# Side-chain replacements in a minibinder against a bacterial lipid-transfer protein

The target was a bacterial lipid-transfer protein.

Target sequence: MLAADNRARELRENPAWITGIEHRIESPALGARDITESPSTKLAAKIATGGHTGDIDVAEIHGPFTHQHLIVAEAIRIPGKTKVNPSGGPLAANPMFAAGLERIGFAAQHIWDGSARRVLAHATSGPALQQNLVAVMEGRG

Starting minibinder: QHNDLAGQLIIAAVALAAAGGSEEDVDRNIETAKEMARRGMTSMSEDEVERRIREMVEEFRRNH

Here is the predicted structure of the unmutated complex.
């Protein structure tokens, strides 16, 4: 009983607020596209973060393959001190929508449990990172 | 294959983030989602976006 009351108050004490959320799509001219970069992720992250990544505590990014993970991390300009994917897990096997929502949920949990004050989540769709969404969440404190 | 995958992900993300907060926090998160609708990121109207988010917040609260 008392533990349940503490958890309810704890969740209420550390709500998450989405301070930015952006979705961008890669150019339809795929034949001219440099697939080693993600301009859509870069633009989405710049707008969603307001151009400020230095205070991001945690980033939960969706990259089903190792090279895509590196492309996404570079496009976002994730600071060296930011914890990247501390939730872990085998995301490569999940459907793209479910994997993206899982990234957002894990990012929100860091706010809810009080371990982070500002977090970033990334979701992608398409085998060549054709669609990318970046969400930034903050706690009150 | 859904034509508004970005819109559906935005709704789910906003609802998930808002579910642990007060009604004021829900309202703040919904206003962010309505701004995305105004900017054309979804085919849904602002009213439809708000309705769907509030429904999903209730489901999240009821189940977890």
């Amino acid at each position: 009983m008392l533990a349940a009351d503490n958890r309810a108050r704890e969740l209420r004490e550390n709500p998450a607020w989405i301070t930015g959320i952006e979705h961008r799509i890669e150019s339809p001219a795929l034949g001219a596209r440099d697939i080693t970069e993600s301009p859509s992720t870069k633009l989405a992250a710049k707008i969603a973060t307001g151009g400020h990544t230095g205070d991001i505590d945690v980033a939960e990014i969706h990259g089903p393959f190792t090279h895509q993970h590196l492309i996404v991390a570079e496009a976002i300009r994730i600071p060296g001190k930011t914890k990247v994917n501390p939730s872990g897990g085998p995301l490569a096997a999940n459907p793209m929508f479910a994997a993206g929502l899982e990234r957002i949920g894990f990012a929100a949990q860091h706010i809810w449990d009080g371990s982070a004050r500002r977090v970033l989540a990334h979701a992608t769709s398409g085998p060549a990172l054709q669609q990318n969404l970046v969400a930034v969440m903050e706690g009150r404190g | 294959q859904h034509n508004d995958l970005a819109g559906q992900l935005i709704i789910a993300a906003v609802a998930l983030a808002a579910a642990g907060g007060s009604e004021e926090d829900v309202d703040r998160n919904i206003e962010t989602a309505k701004e995305m609708a105004r900017r054309g990121m979804t085919s849904m109207s602002e009213d439809e976006v708000e309705r769907r988010i509030r429904e999903m917040v209730e489901e999240f609260r009821r189940n977890h």

All structures and binding effects described here came from computation rather than measurement.

## D25E + N29L

Predicted affinity after D25E + N29L fell sharply relative to the starting design. In the binder's second helix, Asp25 had formed a salt bridge with target Arg140, and Asn29 had hydrogen-bonded to the backbone of target Ala16 and Ile18. The variant had no reliable pose. Leucine cannot make those hydrogen bonds, although the longer glutamate may also have fitted poorly.

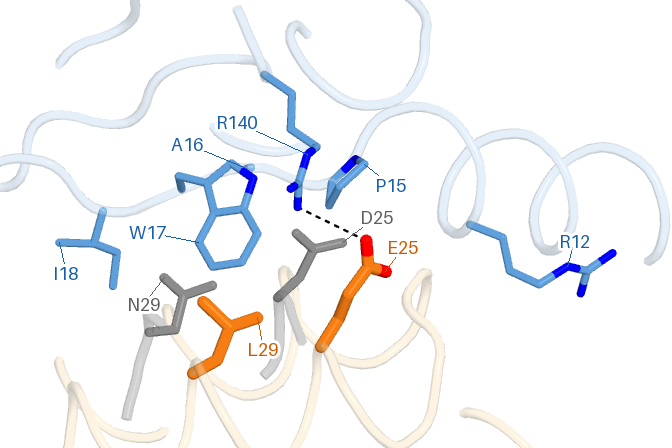
Positions 25 and 29 in D25E + N29L near target Ala16, Ile18 and Arg140, with old side chains gray, new ones orange and target residues blue. In every panel, a dashed line is a polar contact in that particular model; the text goes by what most predictions agree on, which may be fewer bonds.

## M41Y

M41Y pushed predicted binding downward. Met41, in a binder loop, had rested against target Glu22. With tyrosine, the binder could not be placed confidently, so the contacts offered no explanation.

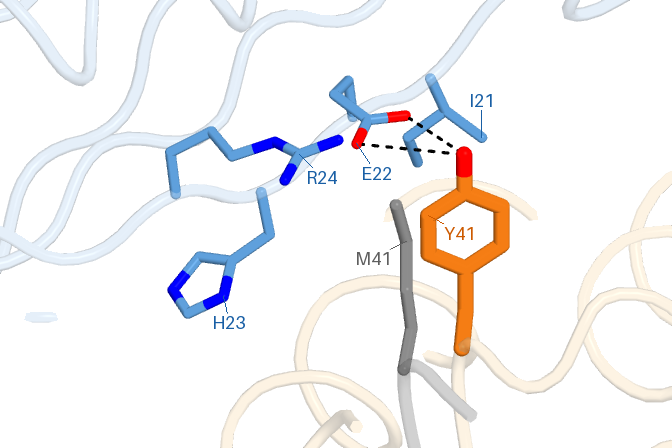
M41Y beside target Glu22, His23 and Arg24.

## L9I + A12V + N29V

L9I + A12V + N29V appeared highly unfavorable to modelled binding. From the binder's first helix, Leu9 had nestled among target Phe97, Leu101, Ile104 and Leu133, with Ala12 also against Leu101. No convincing pose survived. All three new side chains were beta-branched, which helices tolerate less well, and valine removed Asn29's hydrogen-bonding amide; any of this could have mattered.

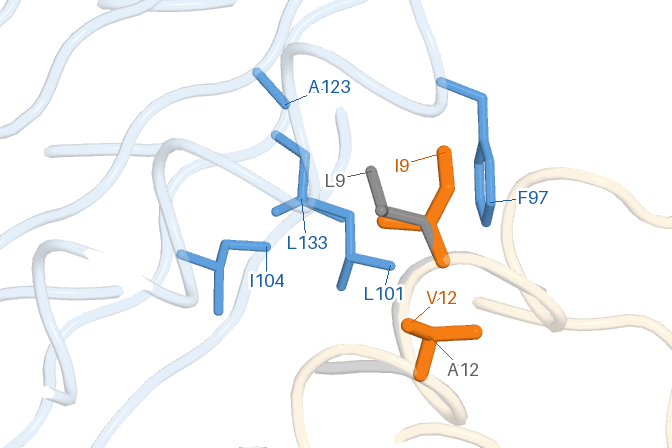
L9I + A12V laid onto the earlier pose, near target Phe97, Leu101 and Ile104.

## A6I + A12S + R39L

A6I + A12S + R39L greatly weakened predicted affinity and left the pose uncertain. Binder Ala6 had touched target His23, Ala12 had touched target Leu101, and Arg39 had paired with target Glu22. Crowding, polarity beside a hydrophobic residue and the missing salt bridge were all plausible causes.

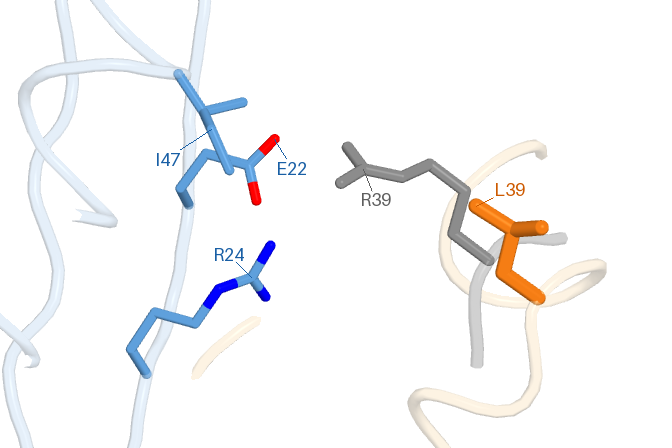
R39L laid onto the earlier pose, near target Glu22 and Arg24.

## L16V

The L16V variant gained predicted affinity and became the running best. Leu16, in the binder's first helix, had reached target Ile104, Gly105 and Trp112, whereas the shorter valine kept only Trp112. The contacts did not explain the gain.

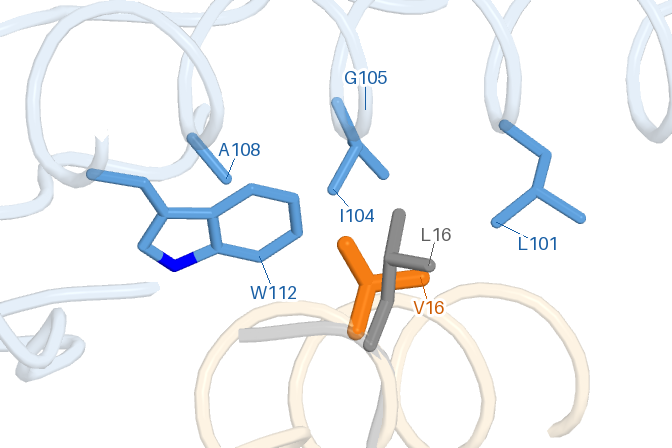
L16V near target Ile104, Gly105 and Trp112.

## A13E

Against the running best, computed affinity dropped steeply with A13E, and no dependable pose emerged. Binder Ala13 had pressed its methyl group against target Ile104. Glutamate probably brought too much bulk and an uncompensated charge into this hydrophobic spot.

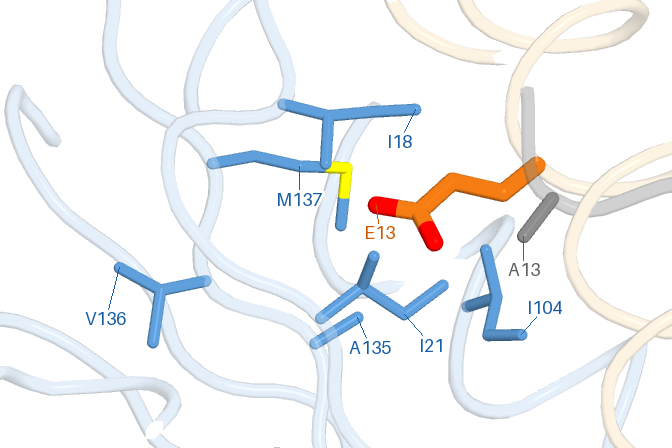
A13E among target Ile18, Ile21 and Ile104.

## Q8E + R61A

Q8E + R61A moved predicted binding upward, and both were carried forward. Binder Glu8 lay against target Phe97 as glutamine had, and Ala61, in the third helix, only grazed target Arg9, as arginine had. Less positive charge near that target arginine may have helped, but the contacts showed no clear cause, and neither replacement was tested alone.

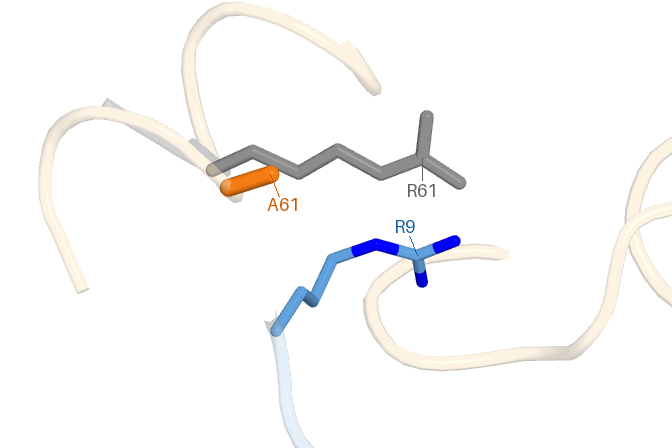
R61A near target Arg9.

## T32D

In the running best, T32D seemed strongly detrimental to predicted binding, with the pose unresolved. Thr32, in the binder's second helix, had both packed against target Ile18 and hydrogen-bonded to its backbone. Aspartate lacks the methyl group and the hydroxyl donor, and presumably placed an unwelcome charge there.

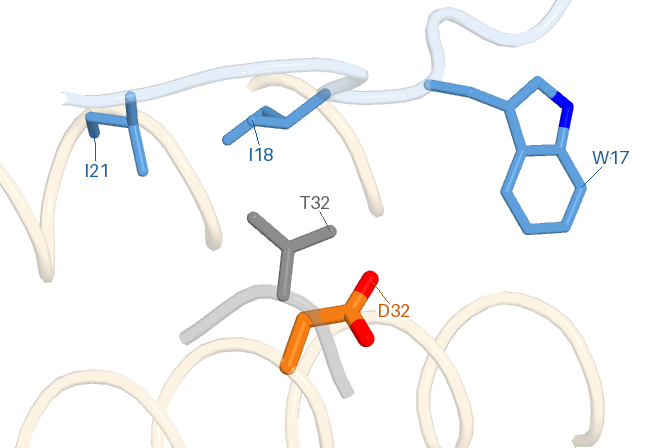
T32D beside target Trp17, Ile18 and Ile21.

## N3S + M41Y

N3S + M41Y left predicted affinity about where it was, and was not retained. Neither residue at binder position 3 held a steady contact. Where Met41 had merely brushed the target, Tyr41 hydrogen-bonded to target Glu22 and leaned on His23. Binder Arg28 also gained a hydrogen bond to the backbone of target Ile18, yet these additions brought no net benefit.

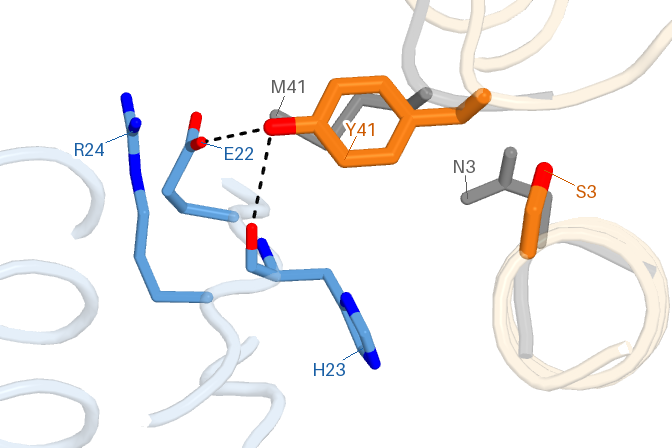
The N3S + M41Y variant, with target Glu22, His23 and Arg24 drawn.

## N3S + M41Y + I53A

The N3S + M41Y + I53A variant roughly kept its modelled affinity and did not displace the running best. Binder positions 3 and 53 had no lasting target contacts before or after. Tyr41 again hydrogen-bonded to target Glu22, but binder Leu5 lost target Phe97 and Thr32 lost target Ile18, perhaps offsetting that bond.

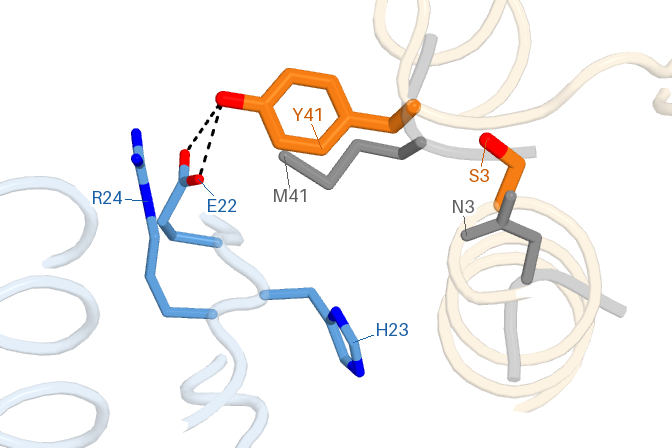
N3S and M41Y from the triple variant, with target Glu22, His23 and Arg24 drawn.

## V16L + M41Y + I53A

Predicted affinity rose with V16L + M41Y + I53A, making this the running best, with Glu8 and Ala61 retained. The restored Leu16 spanned target Leu101, Ile104, Gly105 and Trp112, where valine had met only Trp112. Tyr41 hydrogen-bonded to target Glu22 and Arg24, while Ala53 made no steady contact. Binder Asn3 gained a hydrogen bond to target Gln131, though Thr32 lost its packing on target Ile18.

Since leucine had earlier lost to valine, and Tyr41 alone had hurt the starting design, their value probably depended on the surrounding sequence. No single replacement could be credited.

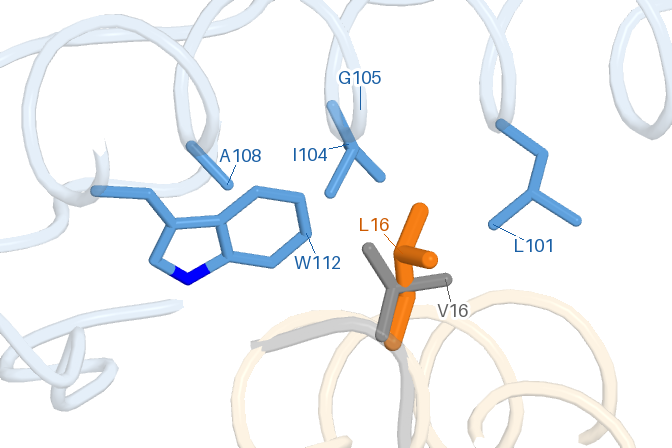
V16L among target Leu101, Ile104, Gly105 and Trp112.

## L5K + A13S + N29R

L5K + A13S + N29R drove predicted binding far down, leaving no trustworthy pose. Binder Leu5 had covered target Met96 and Phe97, and Ala13 had met target Ile104; both hydrophobic contacts received polar side chains. The long arginine was also unlikely to reproduce Asn29's hydrogen bonds to the target backbone. Their individual costs could not be separated.

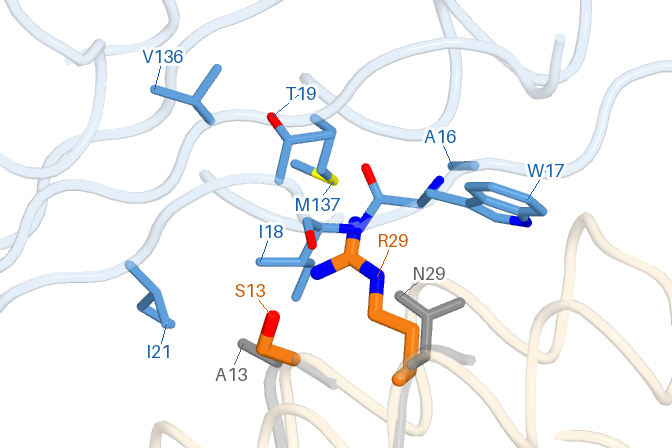
A13S + N29R laid onto the earlier pose, near target Ala16, Trp17 and Ile18.

## Q1M + G20D

Q1M + G20D looked very unfavorable to computed binding, and the binder's placement became uncertain. Binder Gln1 had only skimmed target His23 and Ile25, whereas Gly20, in the loop after the first helix, had made a backbone-to-backbone hydrogen bond with target Arg12. Glycine permits turns that other residues strain to adopt, making its loss the likelier, though unproven, cause.

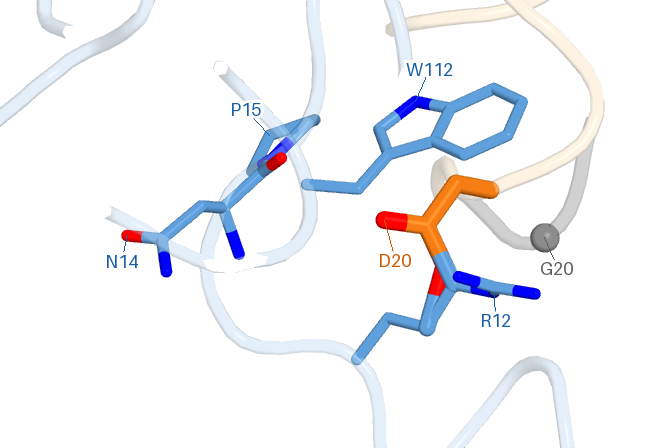
G20D near target Arg12, Asn14 and Pro15.

## L5V + R39E

L5V + R39E weakened predicted affinity. Binder Val5 no longer held target Met96 and Phe97, and Glu39 lost the salt bridge to target Glu22. Arg39 had sat close to the like-charged target Arg24, but reversing its charge produced no steady pairing there.

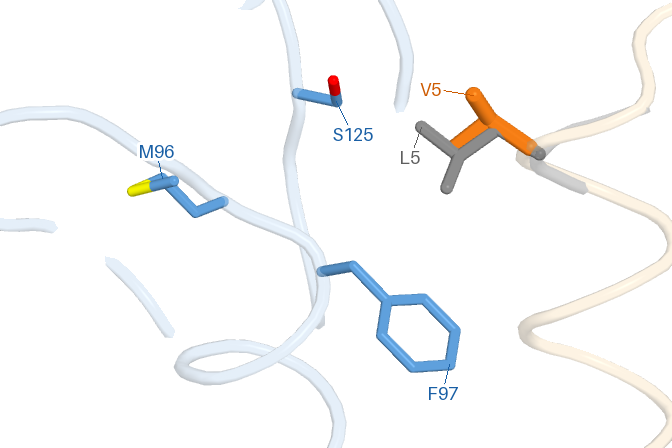
L5V beside target Met96 and Phe97.

## L9F + A12Q + L16M

The L9F + A12Q + L16M variant lost predicted affinity. Binder Phe9 kept leucine's neighbors and added target Ala123, and Gln12 stayed against target Phe97 and Leu101. However, Met16 let go of target Trp112, binder Asn3 lost target Gln131, and Leu5 lost target Met96. The larger side chains at positions 9 and 12 may have shifted the helix.

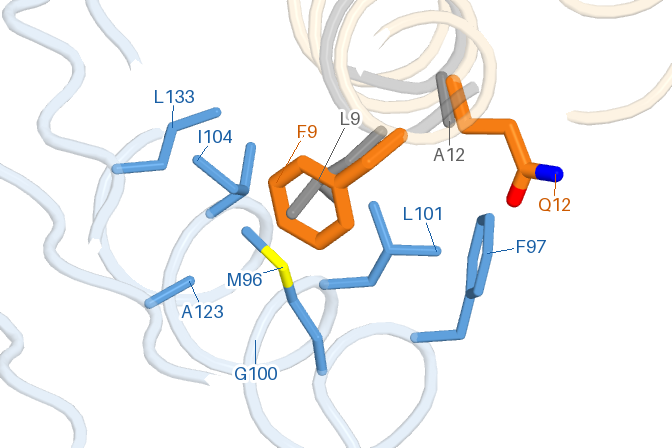
L9F + A12Q near target Phe97, Leu101 and Ala123.

## Q1Y + L5V + F60W

Relative to the running best, modelled affinity decreased with Q1Y + L5V + F60W. Binder Tyr1 and Trp60 made no steady contacts where their predecessors had made marginal ones. Val5 kept target Met96 but lost Phe97, and binder Leu16 slipped off target Ile104. Both Val5 variants thus lost Phe97, suggesting that valine was too short, although it was never tested alone.

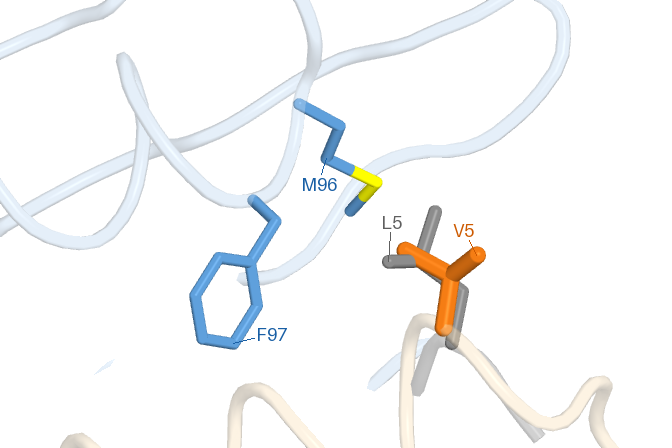
L5V from the triple variant, near target Met96 and Phe97.

## A6S

A6S nudged the interface into a new arrangement and lowered predicted binding. Binder Ser6 touched target His23 as alanine had. Elsewhere, binder Val14 lost target Ile18, while Ala17 and Asn29 gained packing on target Ala16 and Trp17, respectively. Serine's unpaired hydroxyl or lower helix propensity may have been responsible, but the contacts did not settle it.

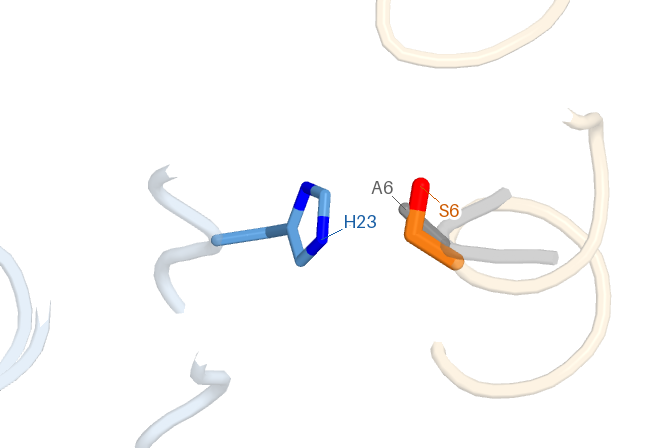
A6S beside target His23.

## The overall best and what the target wants

The best design came from the V16L + M41Y + I53A variant and differed from the start by Q8E + M41Y + I53A + R61A. Its interface was confidently modelled, and its predicted binding was far better than the starting design's.

Final sequence: QHNDLAGELIIAAVALAAAGGSEEDVDRNIETAKEMARRGYTSMSEDEVERRAREMVEEFARNH

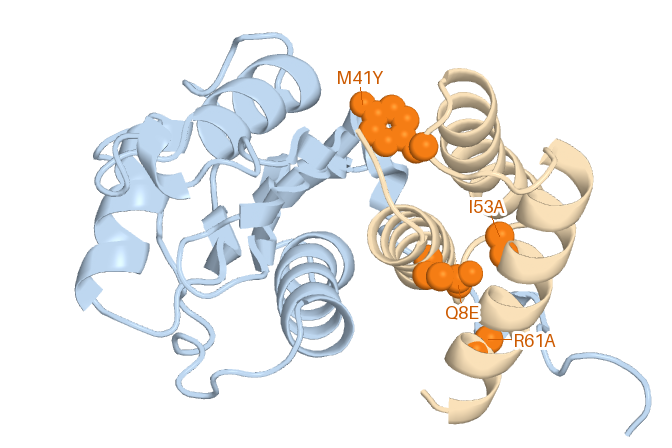
The final complex, with the target pale blue, the binder pale orange and side chains differing from the start as orange spheres.

The predictions favored a hydrophobic first helix, with binder Leu5 and Leu9 against the target patch around Met96, Phe97 and Leu101, and leucine or, depending on context, valine at position 16 against target Trp112. Small alanines suited binder positions 6, 12 and 13, with the clearest evidence at 6 and 13.

Polar anchors completed the modelled interface. Binder Asn29 and Thr32 hydrogen-bonded to the target backbone at Ala16 and Ile18, the Gly20 backbone met target Arg12, and Asp25 and Arg39 paired with target Arg140 and Glu22, respectively. Glu8, Tyr41, Ala53 and Ala61 were favored only in combinations.

The predictions argued against charge at binder positions 13 and 32 and serine at 6. Less directly, because other replacements accompanied them, they also disfavored shortening Leu5, enlarging Leu9 or Ala12, and giving up Gly20, Asn29 or Arg39.